The target is an HTH arsR-type domain-containing protein from Pseudomonadota.

Target sequence: MDSNLVVRALGALAHESRLAIFRALVVAGPEGMPAGEIAQQLGLSPSGLSFHLKDLSHAGLVNSEQKGRFIFYSANFDAMNGLLGFLTENCCAGADCSVQGASQCQGAKS

Starting nanobody, numbered sequentially along its chain: EVQLVESGGGLVQPGGSLTLSCAASGFSISTYGLAWYRQAPGKKRELVAGIDTNGETHYMDSVKGRFTISRDNAKNSVYLQMNSLRAEDTAVYYCAAETYEYGEPVAYWGQGTLVTVSS

Folding the sequences together gives this model.
């Protein structure tokens, strides 16, 4: 993931509501959740949520899919893992940050 | 009777300005989020700007820095100041009051006001 894309993703997450939305979608998993449920769970106005979802989508952090009458939003786990990989790349100047041989600087799922 | 009535649309030159107004009657806007949508010929209606009950504002990227949404709860009205207008801003503009109810983000729609930006 290139540095400019990382900056865009971090910029999109640097808002209390957008961070909460992204976290809720991460918790919901690959199936995601519809916009009405996101708005209700987080107490967000529909237009505010719509703009936040657009900002998150433009940053590559959120995907959408039509499932019947509803549009479901889900976290882009590949983008999330790419962001985490960039931030943890060469952690501790390439030295082992842990004293054991376990994987370090891993993504959300092993 | 619940109504949202837009005004202030018209023909304007590129680079010009317009102020759209939307007056609500039959309900108080104070407990609603408010938004402006637009629909250009042959295109889907799109969200342009929104303002929450706490006054926080949101804008689509192509209008940021050019458009300003505001609300005056005492006058039961919402406004859209449009500056540096471009041909791409030509559309029918709709005022909307928001709802949290599933599936339908808008409780009330206005009738629309036409904005034409022509060189």

Every structure and effect below is a computed prediction, with no experimental confirmation.

## Mutant 1: position 58

The mutation is H to R at position 58, in the binder's CDR2. Predicted outcome: loss of affinity against the template, meaning the best design so far. H58 rests against target G48, F51 and H52, whereas the mutant has no reliable pose. A long, charged chain may suit this partly aromatic patch less than a ring does.

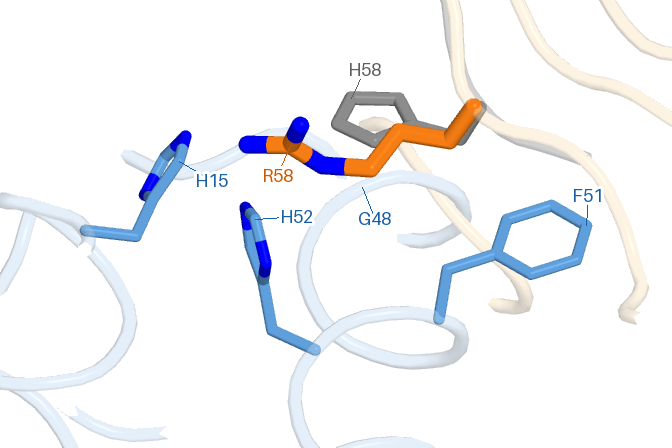
H to R at position 58 on the template's pose, with the old side chain gray, the new orange, and target H15, G48, F51 and H52 blue. Throughout, dashed lines are the polar contacts of just the one model drawn; the text goes by what most predictions agree on, which may be fewer bonds.

## Mutant 2: positions 52 and 98

Computationally, the binder carrying D to N at position 52 and E to N at position 98 binds less well than the template. In CDR2, D52 hydrogen-bonds to target S45. In CDR3, E98 contacts target P46 and bonds to the side chain and backbone of S47. The mutant cannot be placed confidently, perhaps because neutral amides accept these bonds less well.

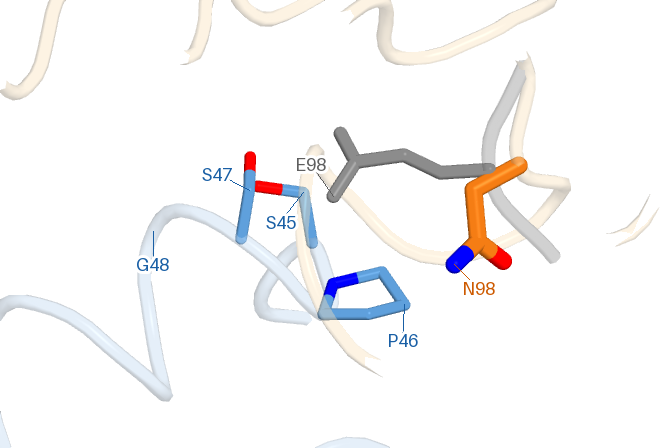
E to N at position 98 on the template's pose, near target S45, P46 and S47.

## Mutant 3: positions 58 and 105

After H to Y at position 58 and P to A at position 105, predicted binding remains comparable. The new ring meets the same target G48, F51 and H52, while CDR3 position 105 grazes target P46 either way. Neither mutation is kept.

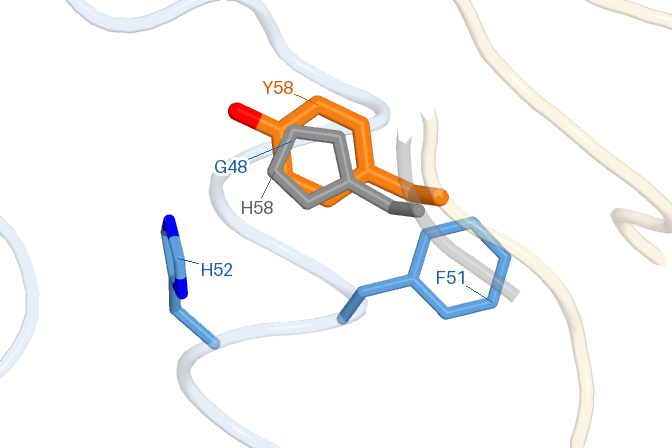
H to Y at position 58, with target G48, F51 and H52.

## Mutant 4: positions 50 and 52

G to L at position 50 with D to W at position 52 makes a poorer predicted binder. Binder G50 only brushes target S47 and F51, and D52 bonds to target S45. No dependable pose emerges, possibly because the bulkier pair crowds CDR2 against the target.

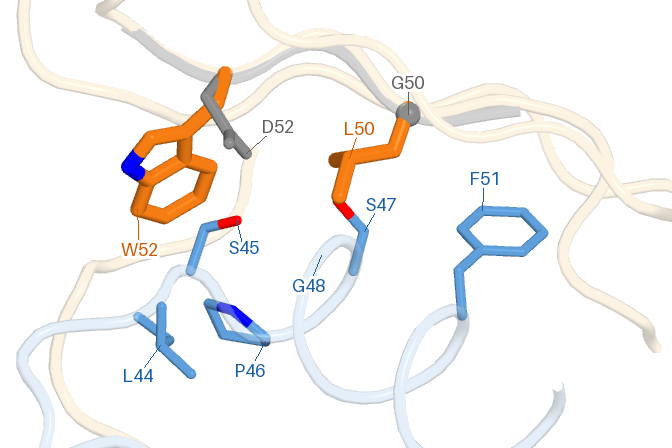
G to L at position 50 and D to W at position 52 on the template's pose, near target S45, S47 and F51.

## Mutant 5: positions 98 and 100

The modelled effect of E to V at position 98 with Y to W at position 100 is detrimental. The valine side chain cannot reproduce the bonds to target S47, and tryptophan enlarges a ring lying against target L44, S45 and P46. The pose is uncertain, and either mutation could be responsible.

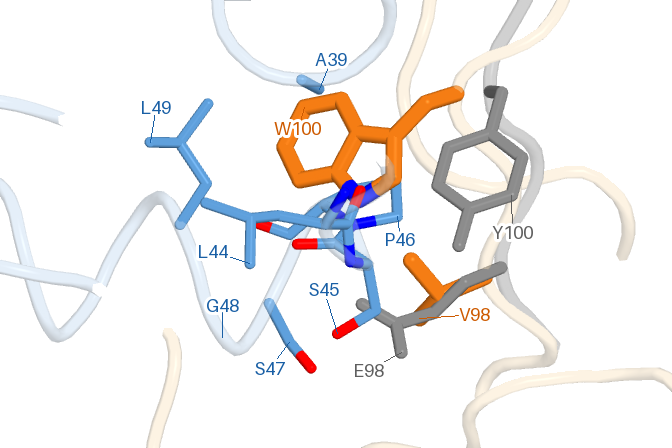
E to V at position 98 and Y to W at position 100 on the template's pose, near target L44 through L49.

## Mutant 6: positions 52 and 107

The mutations are D to E at position 52 and A to R at position 107. Predicted outcome: a large gain of affinity. One methylene longer, E52 contacts target L44 and bonds to the backbone of S45 as well as its side chain. In CDR3, R107 just reaches target P46, where alanine had no lasting contact, and binder Y100 exchanges target L44 for G36. This mutant becomes the template.

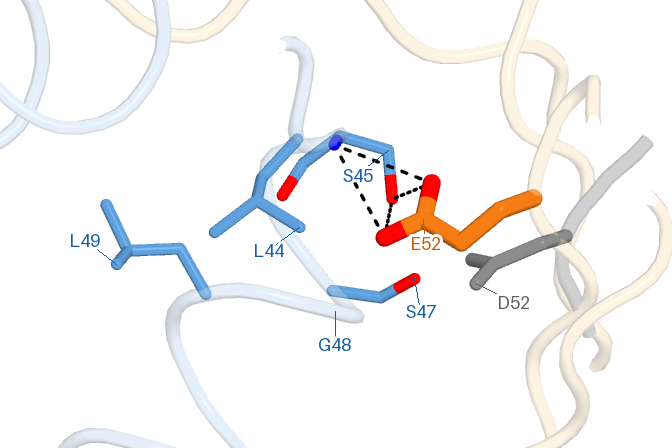
D to E at position 52, with target L44 and S45.

## Mutant 7: position 105

Computationally, the binder carrying P to I at position 105 binds comparably to the template. Both nonpolar residues lean on target P46, which may make them interchangeable. Binder E52 loses its packing against target S45, and the template stands.

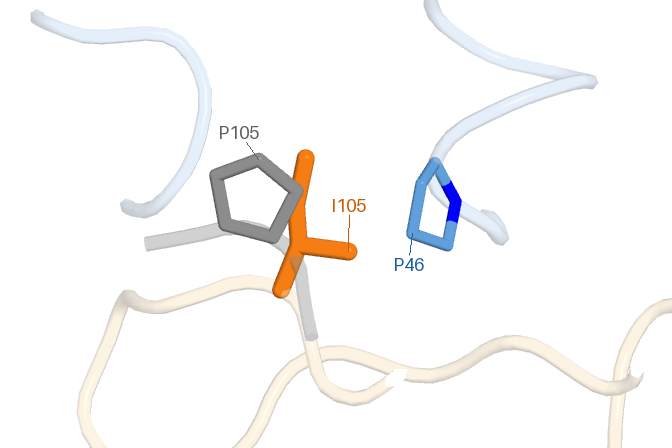
P to I at position 105, with target P46.

## Mutant 8: positions 52 and 100

After E to A at position 52 and Y to W at position 100, predicted binding deteriorates. W100 retains target G36, A39 and P46, adds A35, S45 and L49, and bonds to the L44 backbone. Binder E104 also reaches target R69. However, A52 loses the glutamate's hold on target L44 and S45, which the extra contacts apparently cannot replace.

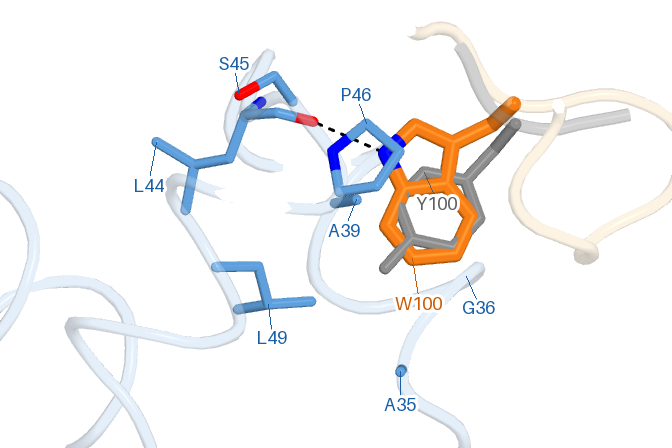
Y to W at position 100, with target A35, G36, A39, L44 and P46.

## Mutant 9: positions 103 and 105

G to Q at position 103 with P to W at position 105 makes a far poorer predicted binder. In CDR3, position 103 trades a glancing contact with target G36 for one with Q40, and position 105 still meets target P46. These contacts do not explain the loss.

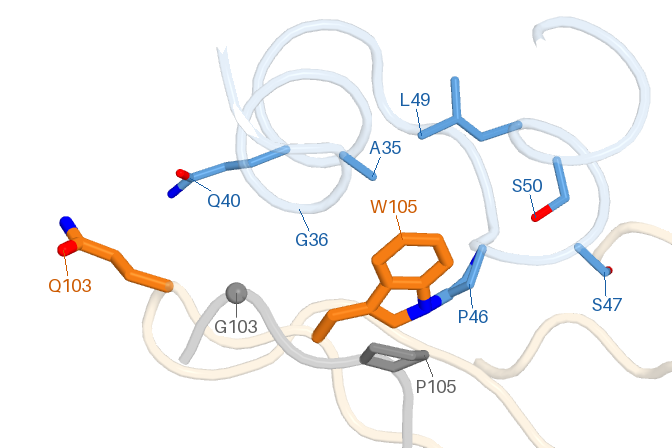
G to Q at position 103 and P to W at position 105, with target G36, Q40 and P46.

## Mutant 10: positions 58 and 107

The modelled effect of H to Y at position 58 with R to E at position 107 is neutral. Y58 keeps target F51 and H52, adds S47 and G48, and bonds to the G48 backbone. E107 loses the arginine's faint contact with target P46. The mutations may offset each other, and neither is kept.

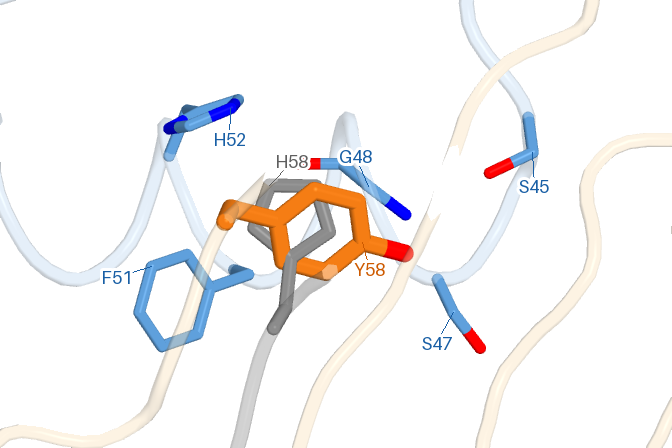
H to Y at position 58, with target S47, G48, F51 and H52.

## Mutant 11: positions 33 and 100

The mutations are G to E at position 33 and Y to W at position 100. Predicted outcome: a large loss of affinity. G33, in CDR1, skims target S45, while Y100 covers target G36, A39 and P46. No reliable pose remains. One possibility is that another acid fits badly where binder E52 already engages the serine.

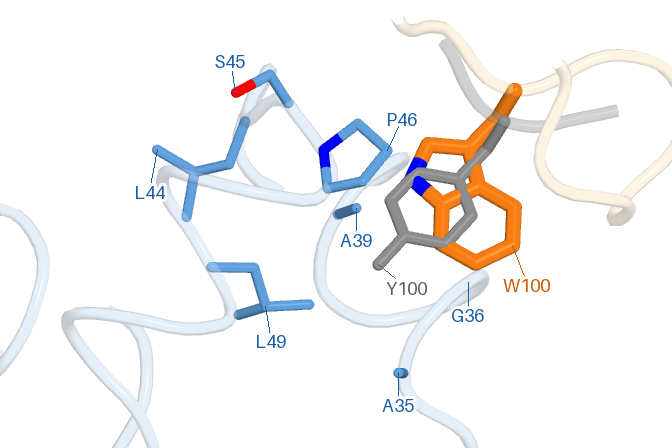
Y to W at position 100 on the template's pose, near target G36, A39 and P46.

## Mutant 12: position 58

Computationally, the binder carrying only H to Y at position 58 binds better than the template, and replaces it. Histidine contacts target F51 and H52, whereas tyrosine contacts S47, G48 and F51 and bonds to the G48 backbone. Target S47 also gains a bond from framework Y37 and loses contact with binder L47. Mutant 10 differs only by E107, which therefore appears to cancel the benefit.

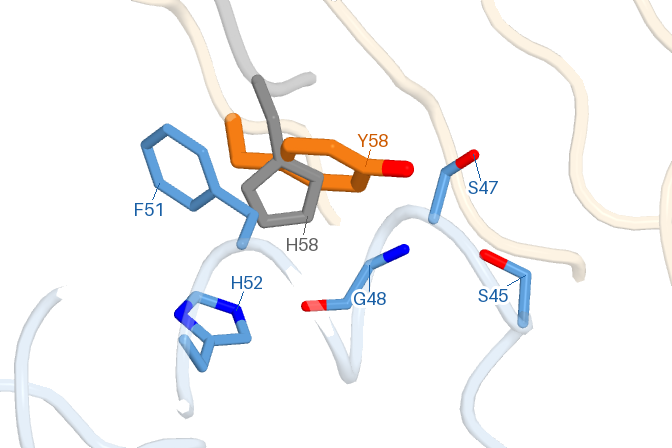
H to Y at position 58, with target S47, G48 and F51.

## Mutant 13: position 35

After A to V at position 35, in CDR1, predicted binding remains comparable. Valine reaches target S47, where alanine has no stable contact, but this brings no evident benefit and is not kept.

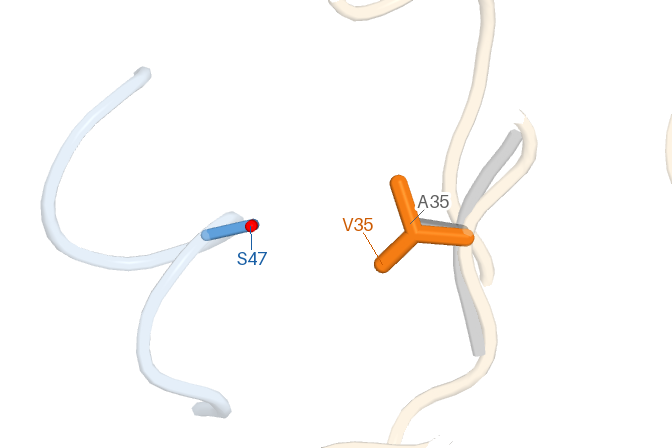
A to V at position 35, with target S47.

## Mutant 14: position 100

Y to K at position 100 makes a much poorer predicted binder. Tyrosine spans target G36, A39, S45 and P46, while lysine yields no trustworthy pose. This largely nonpolar surface probably prefers a broad ring to a flexible, charged chain.

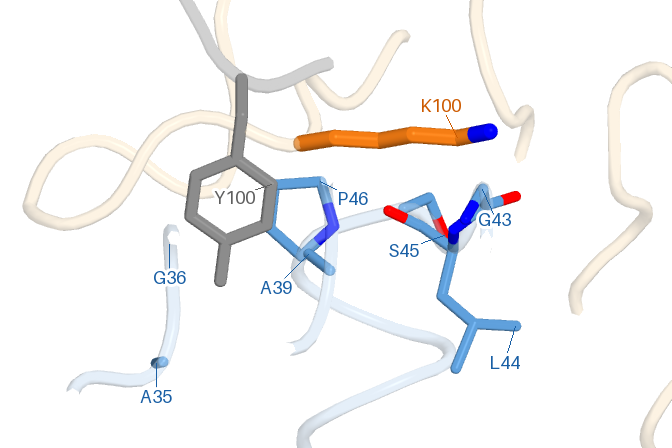
Y to K at position 100 on the template's pose, near target G36, A39, S45 and P46.

## Mutant 15: positions 52 and 107

The modelled effect of E to R at position 52 with R to S at position 107 is strongly detrimental. The pose becomes uncertain. Arginine, a hydrogen-bond donor, is unlikely to replace glutamate as an acceptor at target S45, though removing R107, which grazes target P46 and S47, may contribute.

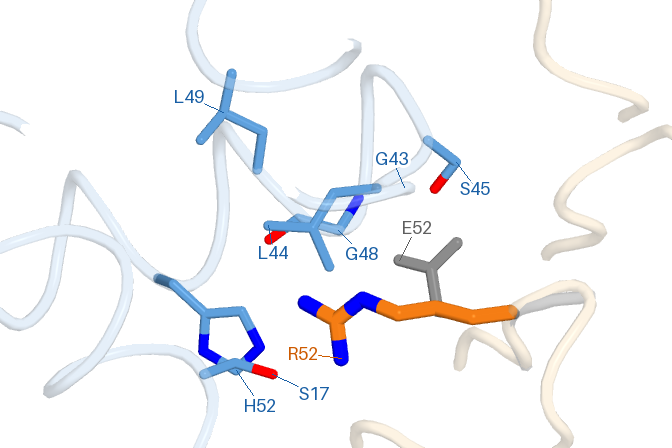
E to R at position 52 on the template's pose, near target L44 and S45.

## Mutant 16: position 52

The mutation is E to D at position 52. Predicted outcome: a large loss of affinity. Aspartate scarcely reaches target L44 and S45 and loses the bonds to S45. New bonds from binder E56 to target H52 and binder Y58 to target S45 do not compensate. Since charge is unchanged, this reversion points to side-chain length.

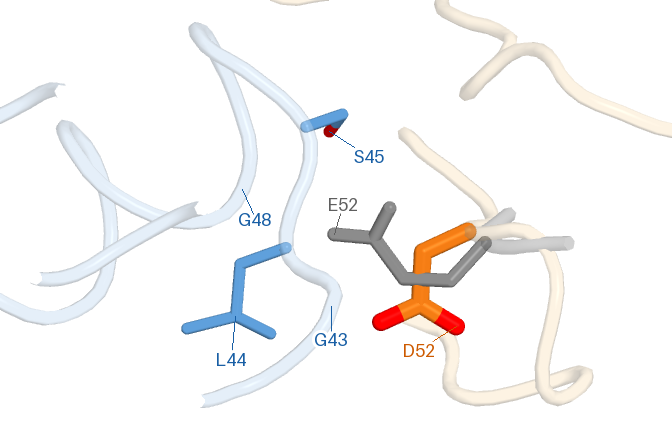
E to D at position 52, with target L44 and S45.

## Mutant 17: positions 56 and 99

Computationally, the binder carrying E to I at position 56 and T to R at position 99 binds better than the template. In CDR2, position 56 swaps a bond to target S17 for packing against E16, while CDR3 position 99 still only brushes target P46. The binder's T57 backbone now bonds to target H15, and Y58 gains target H52. Removing an acid near target E16 may help, but neither mutation is tested alone. Both join the template.

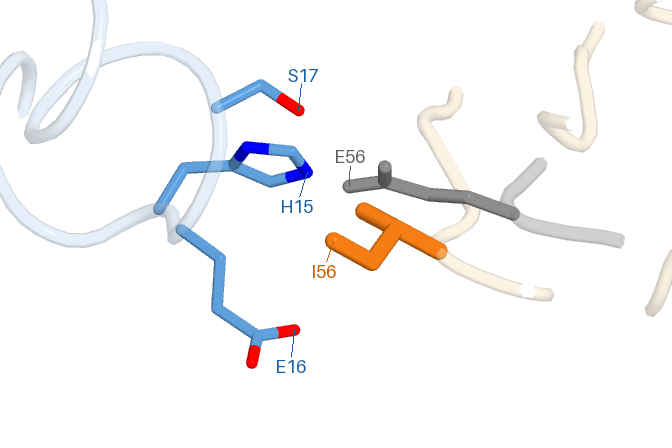
E to I at position 56, with target H15, E16 and S17.

## Mutant 18: position 53

After T to I at position 53, in CDR2, predicted binding remains comparable. A marginal contact with target G43 disappears, and binder Y100 picks up target L49. The position seems peripheral, and the template stands.

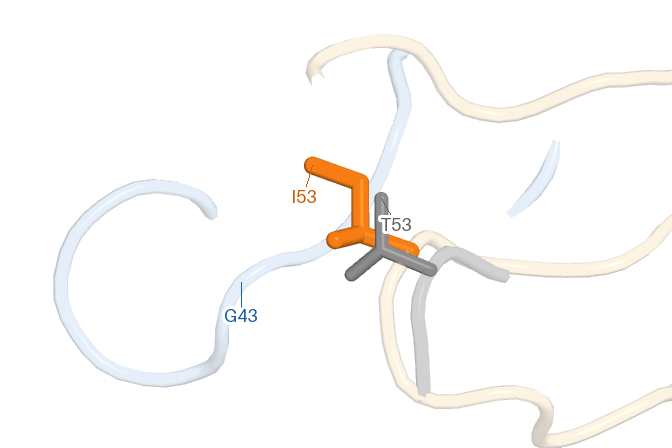
T to I at position 53, with target G43.

## Mutant 19: positions 100 and 107

Y to T at position 100 with R to S at position 107 makes a poorer predicted binder. T100 gives up target G36 and A39 and hardly reaches P46. S107 loses the bond that R107 now makes to target S47. Either shortening could explain the loss.

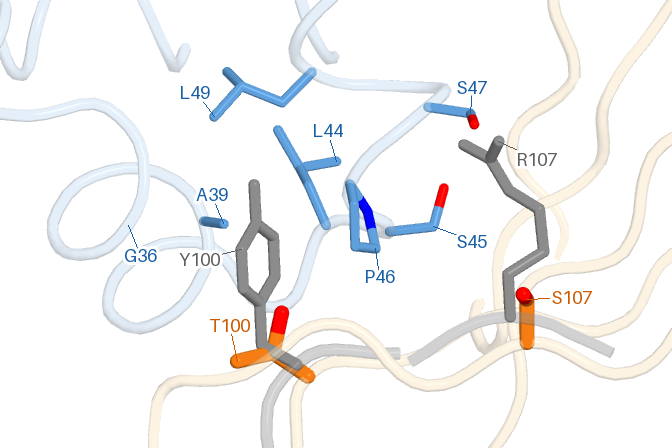
Y to T at position 100 and R to S at position 107, with target G36, A39, P46 and S47.

## What the target wants

The best design is mutant 17, which also carries the mutations of mutants 6 and 12. Its interface is confidently modelled, and it is predicted to bind far better than the start.

Final sequence: EVQLVESGGGLVQPGGSLTLSCAASGFSISTYGLAWYRQAPGKKRELVAGIETNGITYYMDSVKGRFTISRDNAKNSVYLQMNSLRAEDTAVYYCAAERYEYGEPVRYWGQGTLVTVSS

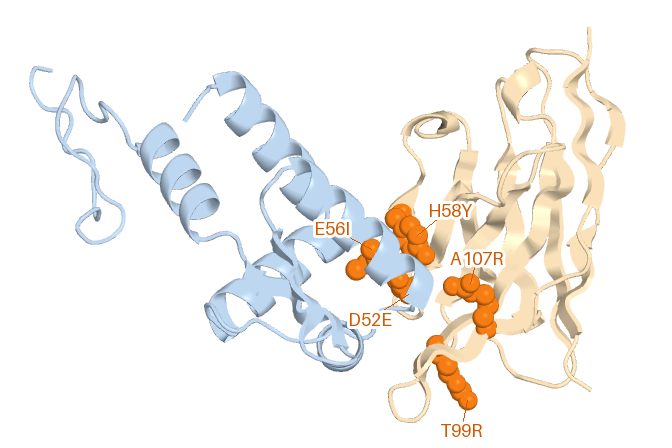
The final complex, with the target pale blue, the binder pale orange and side chains that differ from the start as orange spheres.

The predictions favor a binder that surrounds target S45, P46 and S47 with hydrogen bonds and flanks them with rings. At binder position 52 they favor glutamate, long enough to reach the backbone and side chain of target S45, in a loop. Binder E98 holds target S47 similarly, supported by Y37 and R107, although it is never mutated alone. Tyrosine is favored at position 58, against the target helix bearing G48, F51 and H52, and at position 100, over target G36, A39 and P46. Binder I56 and R99 are favored as a pair.

The predictions argue against shortening or removing the acid at position 52, positive charge at 58 or 100, and an acid at 107. They also caution against replacing glycines 33, 50 and 103 with larger residues, though only double mutants support this.